# A nanobody against a Bacillaceae DUF4258 protein

The starting design is a nanobody that sits across helix, strand and loop segments of its target, a DUF4258 domain-containing protein from Bacillaceae. All structures and binding outcomes here are computed, and none has been measured.

Target: MMVLYSLHAKQRMNLRVISETEIKNALEHGRVIKTQEDGCIVVHHNRVRVVFAINQQQVTIVTVMPDKAFEKQVKRLAKKEKLTMKQATKKLKDIA

Starting design: EVQLVESGGGLVQAGGSLRLSCVASGIKVSKSIMAWYRQPPGNERDWVATIYRDLTEYADSVKGRFTVSRDNAKNTLYLQMNSLEPEDTATYYCWDIFNKIWGQGTLVTVSS

Structure prediction before any mutation:
């Protein structure tokens, strides 16, 4: 059984500093928000939501989303302390 | 460190039943994406079943005869095999997708 990441998921992981470890943690420890009719499952864990599908021998990470409230906090912290978005994200991840 | 240990295999007559166990450490089976596979003698490993939370899927060849379940307190994944047929003869493995870990396997032999 393989874990595949869509191109969209990889791009969002890079842009929002979301690691494969955070994806694994979300699937394992997160709360299931809903199961969509197409078979996709949505989980929420800490600052991330993960949309994925499980087919017989394959797990596909369809997309990842940062929490909007968390993202606003990142922007505010980055401006206040003159940090990059990545630096501010890393700082706030320890609190969340 | 993640470890998976299968047990419960043995010799059984056609039409019989067996319950396989997969004891895990280093992960929680209640939250993991886990699967059962089997490898018939001289053949490739074939997918048998997958479980994630309350979601289960089965290979067509075992639907209605096999049931995957778990005991969260014992951190153990089960495969209940009923109405066994000689073609079910294989070494059975449990699998954890994110850690990419196999157990050592447990041999099931179904005699006619």

Numbering runs sequentially along each chain, and residues belong to the binder unless marked as the target's. In CDR2, Y52 rests against target L27, I41, F52 and I54, while T50, Y52, R53 and E57 hydrogen-bond to the target's backbone. In CDR3, I97 covers the target's N-terminus and F98 meets the helix bearing target K24 and L27. CDR1 and framework residues Y37 and W47 also make contact.

Each variant is compared with the reference, the best design so far. Its mutations are carried forward only if it becomes the reference.

## CDR2 and the target helix

Problem: How does I33L+T50R+Y52R look for binding?

Solution: Poor; predicted binding deteriorates sharply, and no reliable pose emerges. I33 touched target V59, T50 bonded to the backbone of target Q56, and Y52 lay on a hydrophobic patch. Two long, charged arginines probably fit badly here.

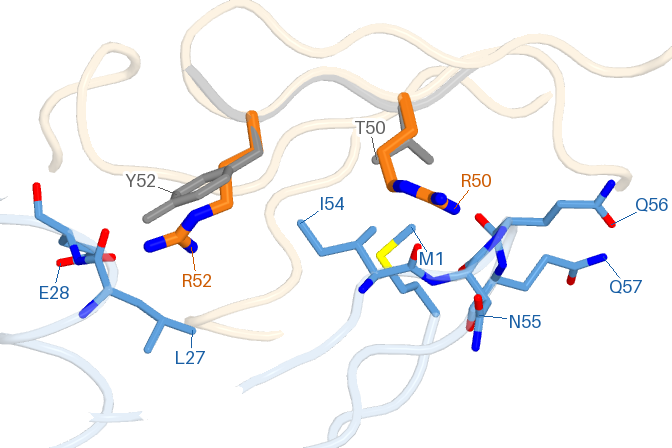
Y52R and T50R laid onto the earlier pose near target L27, I54 and Q56, with old side chains gray, new ones orange and target residues blue. The close-ups each come from a single predicted structure, whose polar contacts are dashed; only those that persist from model to model count as bonds in the text.

Problem: Does E57Q+F98L make this binder stickier to the target?

Solution: Yes, stickier in the prediction, and it becomes the reference. Neutral Q57 keeps glutamate's bond to the backbone of target Q56, adding packing and a backbone bond at target I54, plausibly because an amide can donate hydrogen bonds. L98 stays on target K24 and L27 and trades target V3 for E28. Either mutation could supply the gain.

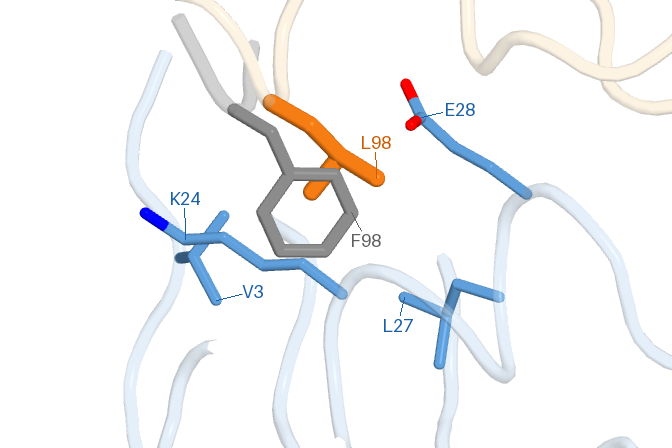
F98L beside target V3, K24, L27 and E28.

Problem: Rate S32R+D96W+L98S: helps, hurts, or neutral?

Solution: It is predicted to hurt badly. R32 and S98 gain hydrogen bonds to target E28, and W96 removes a nearby like charge. However, L98's helix packing disappears, as does Y52's hold on target L27. The polar gains apparently cannot repay those losses.

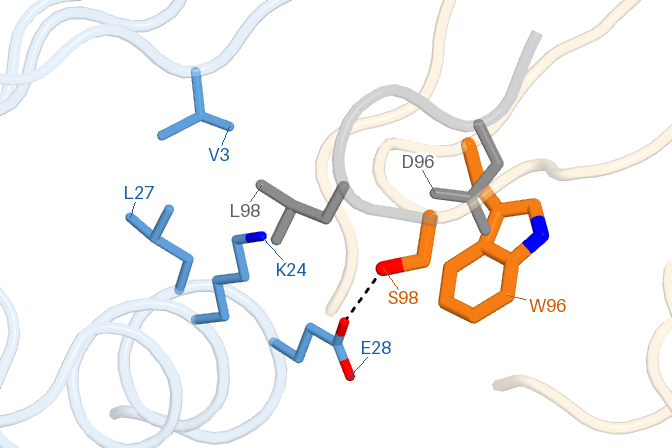
L98S and D96W near target K24, L27 and E28.

Problem: Tag S32Y+I33M+R53K as better, worse or tie.

Solution: Worse, as modelled. Y32, like serine, only grazes target E28, and M33 adds contact with target F52. K53 replaces arginine's backbone bonds at target L27 and G30 with one at E28, suggesting that lysine cannot match the branched guanidinium group.

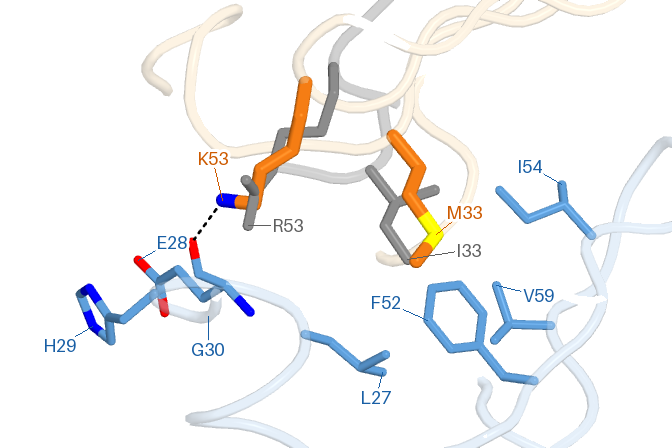
R53K and I33M with target L27, E28, G30 and F52.

Problem: Is Y52F+L98F a help, a hindrance, or neither?

Solution: A large predicted hindrance. F52 stays on the hydrophobic patch but, lacking a hydroxyl, loses the bond to the backbone of target L27. F98 regains target V3 and leaves K24 and E28. Both changes may cost something.

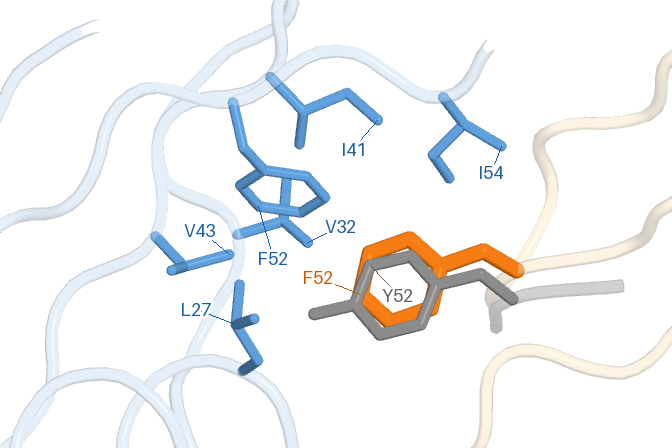
Y52F among target L27, I41, F52 and I54.

Problem: Should I prioritize Y52L+L55G+W95Y?

Solution: No; computed binding falls steeply, with no dependable pose. All three side chains shrink, which probably undermines Y52's contacts, L55's packing on target I41 and W95's on target M1.

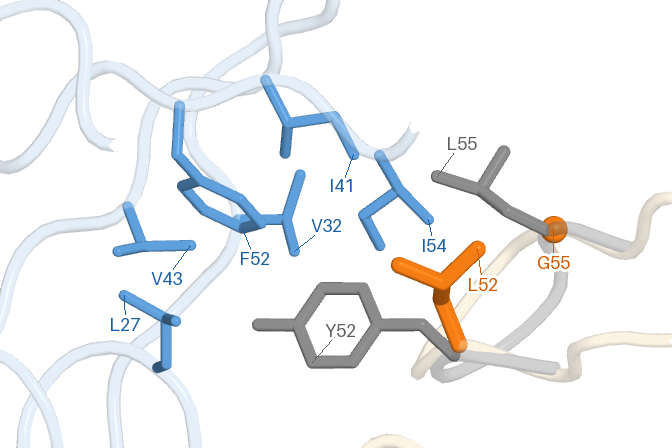
Y52L and L55G laid onto the earlier pose beside target L27, I41 and I54.

## The target's N-terminus and strands

Problem: What is the binding outlook for S32G+L55K+I97Y?

Solution: Promising; predicted binding improves, making this the reference. G32 gives up a marginal touch on target E28. K55 retains packing on target I41 and hydrogen-bonds to target T35. Y97 keeps isoleucine's contacts with target M1 and V59, adds target V3 and Q57, and bonds to the latter's backbone. W95 and W102 also gain contacts with target M1. Combining packing with a polar tip seems useful, though no mutation is isolated.

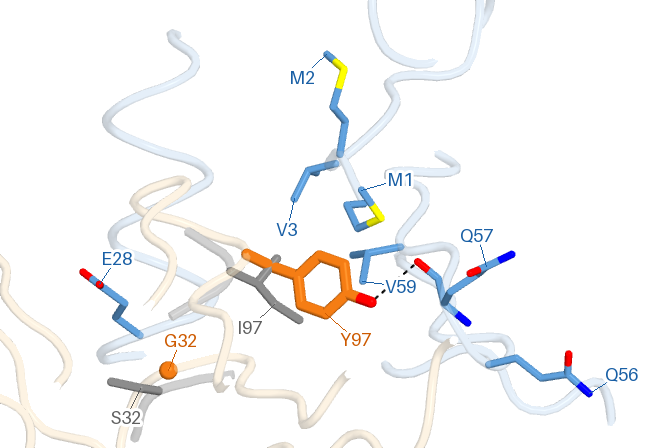
I97Y and S32G with target M1, V3, E28, Q57 and V59.

Problem: Does K31H+T50F make the binder stickier?

Solution: No, it is modelled as far less sticky. H31 lies against target E28 as lysine did, but with less positive charge. F50 meets target I54 but loses threonine's bond to the backbone of target Q56, and its bulk may crowd the site.

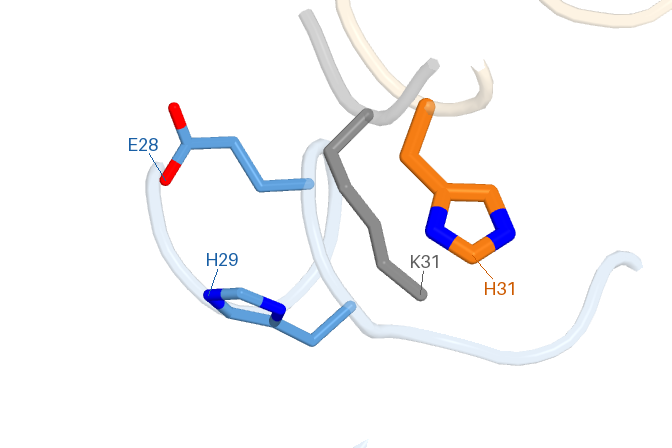
K31H beside target E28 and H29.

Problem: Does Q57S+Y97S help, hurt, or change nothing?

Solution: It hurts greatly in the prediction. S57 loses the backbone bonds at target I54 and Q56, while S97 only brushes the surface tyrosine covered. Serine seems too short for either job.

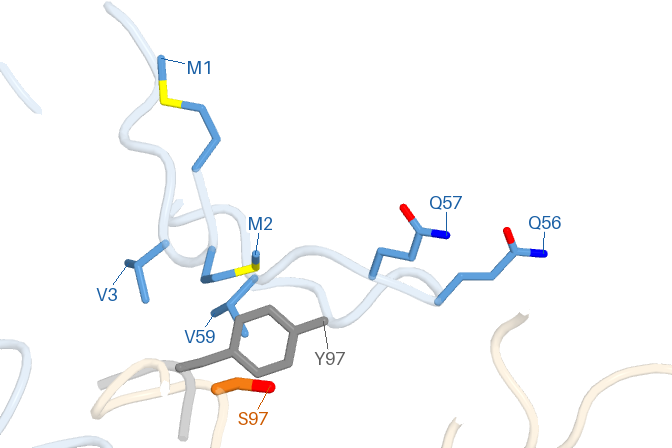
Y97S near target M1, V3, Q57 and V59.

Problem: Is K55F+L98A better, worse or a tie?

Solution: Far worse, by prediction. F55 lies against target T35, I41 and I54 but cannot form lysine's hydrogen bond. A98 loses hold of the helix altogether, a gap the extra strand packing apparently fails to offset.

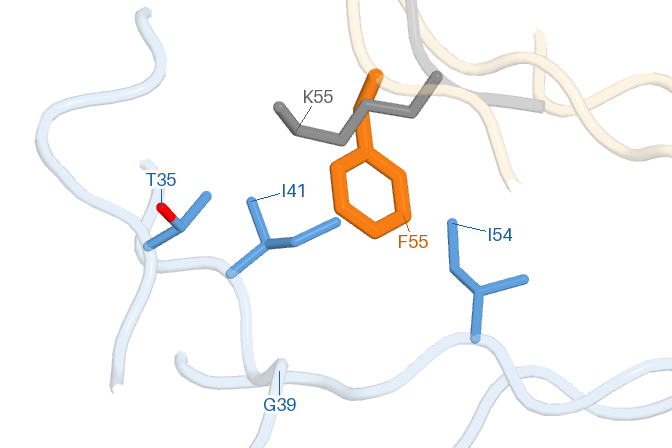
K55F beside target T35, I41 and I54.

Problem: What is your verdict on I33V+L98F?

Solution: A major hindrance to computed binding. The shorter V33 scarcely reaches target V59. F98 exchanges target E28 for V3, and N99 loses its bond to target K24. Both variants restoring F98 fare badly, hinting that leucine fits better, although each carries another mutation.

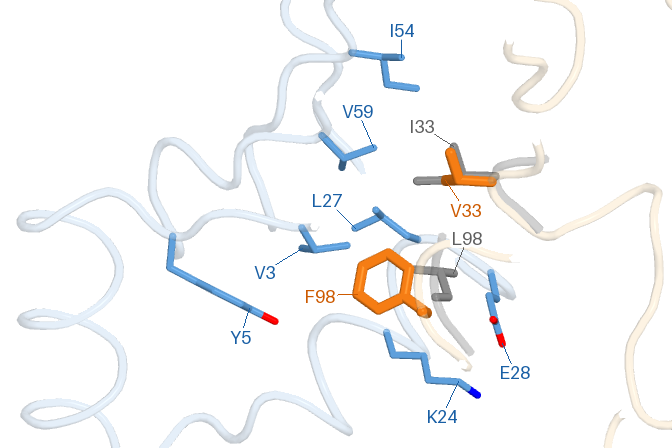
L98F and I33V with target V3, K24, L27 and V59.

Problem: Does I33M+W95H deserve priority?

Solution: No; expected binding drops heavily. M33 keeps target V59 and adds target F52, but H95 loses tryptophan's packing and backbone bond at target M1. Y97 and W102 lose contacts too, so the large indole may support its neighbors.

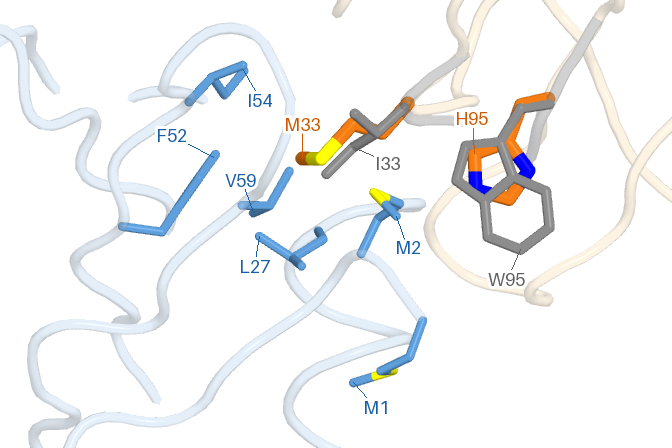
I33M and W95H with target M1, M2, F52 and V59.

## Around target L27 and E28

Problem: How does R53Y+W95M+L98Y look?

Solution: Very poor in the model, which finds no convincing pose. The mutations replace R53's backbone bonds at target L27, E28 and G30, W95's grip on target M1 and L98's fit against the helix. Their separate costs are unknown.

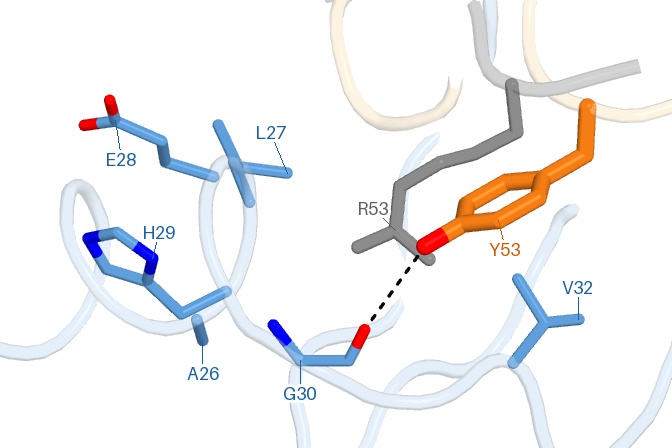
R53Y near target L27, E28 and G30.

Problem: Is the binder stickier with Y52V+Q57L?

Solution: No, predicted binding is much weaker, and the pose shifts. V52 trades tyrosine's whole patch for target V32, while L57 makes no lasting contact. Neither side chain can reproduce the earlier hydrogen bonds to the target's backbone.

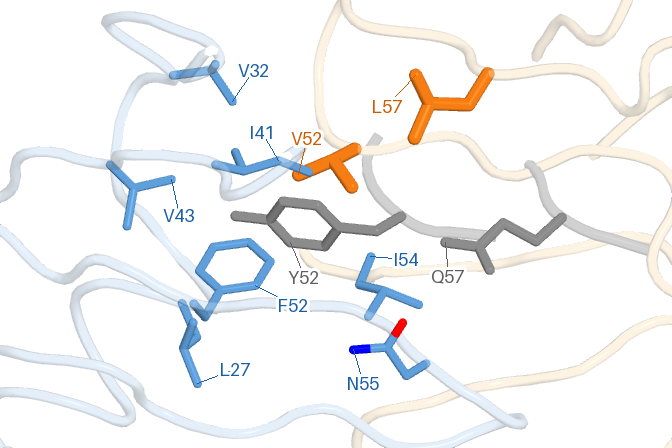
Y52V and Q57L with target L27, V32, I54 and N55.

Problem: Rate L98N+N99A for binding.

Solution: It is computed to hurt severely. N98 bonds to the backbone of target K24 but abandons target L27 and E28, and A99 loses asparagine's bond to target K24. A polar group again seems a poor substitute for leucine.

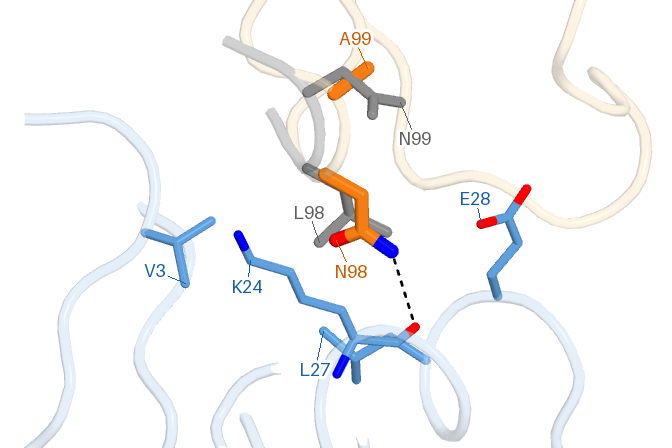
L98N and N99A beside target K24, L27 and E28.

Problem: Which tag suits M34L+N99R: better, worse or tie?

Solution: Better, as predicted, so it becomes the reference. R99 swaps a hydrogen bond with target K24 for a salt bridge with target E28, and I33 gains packing on target L27. Charge pairing is the likely explanation, since position 34 makes no stable contact before or after, but L34 could act indirectly.

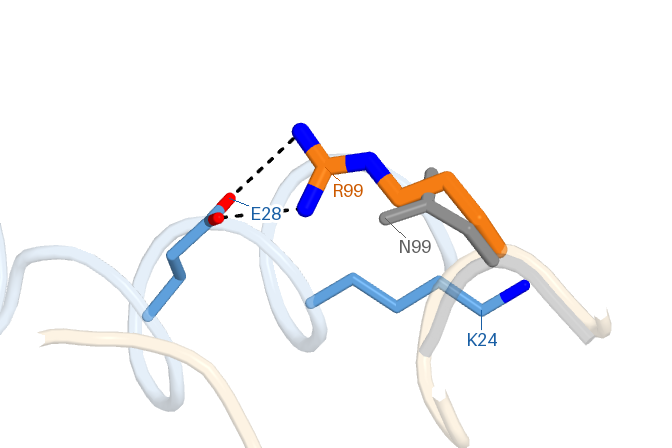
N99R with target K24 and E28.

Problem: Would Y52K+Y97G be a help or a hindrance?

Solution: A severe predicted hindrance, leaving no trustworthy pose. Lysine would bring charge to the hydrophobic patch, while glycine removes the ring covering target M1, Q57 and V59.

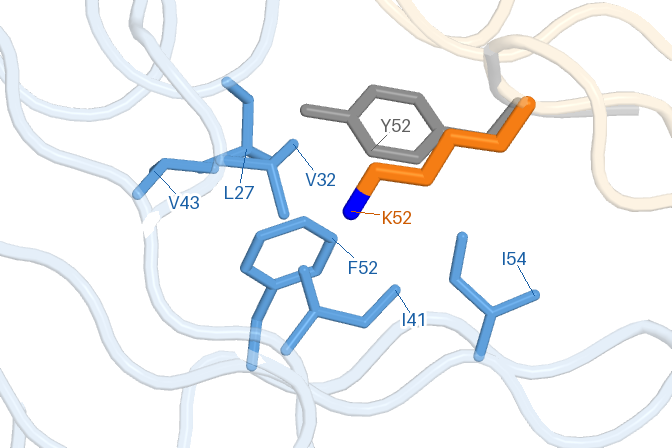
Y52K laid onto the earlier pose among target L27, I41, F52 and I54.

Problem: Should I put R53K+L98R high on the list to make?

Solution: No; modelled binding falls a long way. R98 gains a salt bridge with target E28 and a backbone bond to target M2, but gives up leucine's helix packing. K53 keeps only the backbone bond at target E28. A salt bridge alone appears insufficient.

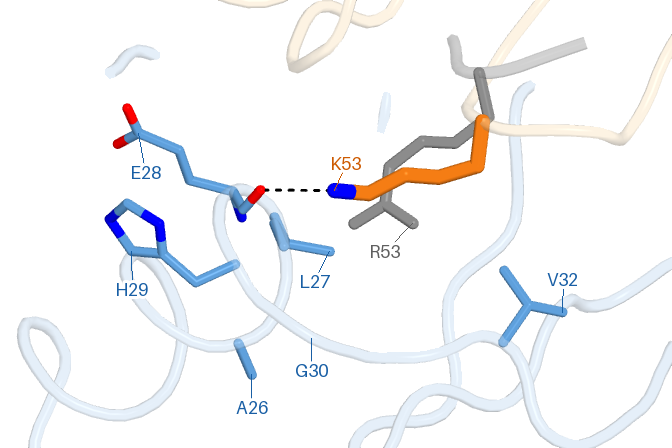
R53K near target L27, E28, G30 and V32.

Problem: How does binding fare with R53K+Y97H?

Solution: Poorly; it is predicted to deteriorate greatly. K53 again loses the backbone bonds at target L27 and G30. H97 still touches target Q57 and V59 but loses target M1 and tyrosine's hydrogen bond, probably through shorter reach.

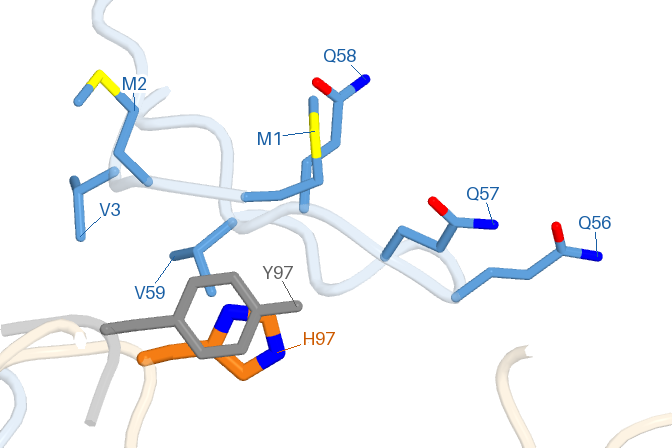
Y97H beside target M1, Q57 and V59.

## The whole interface

The best design carries S32G+M34L+L55K+E57Q+I97Y+F98L+N99R. Its modelled interface is confident, and it is predicted to bind far better than the start.

Final design: EVQLVESGGGLVQAGGSLRLSCVASGIKVSKGILAWYRQPPGNERDWVATIYRDKTQYADSVKGRFTVSRDNAKNTLYLQMNSLEPEDTATYYCWDYLRKIWGQGTLVTVSS

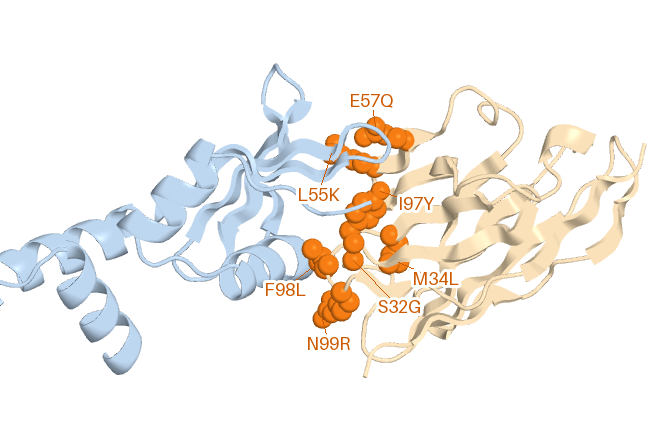
The final complex, with the target pale blue, the binder pale orange and side chains that differ from the start as orange spheres.

Because mutations always come in groups, preferences at single positions remain inferences. In CDR2, the predictions favor side chains that reach the target's backbone: T50 and Q57 along target I54 to Q56, R53 at the end of the helix, and Y52, which bonds to target L27 while covering the hydrophobic patch. K55 lies against target I41.

In CDR3, they favor large aromatics with hydrogen-bond donors, W95 and Y97, around target M1, along with leucine at 98 against the helix and arginine at 99 opposite target E28. They disfavor shrinking those aromatics, replacing Y52 or R53, and trading L98's packing for polar contacts.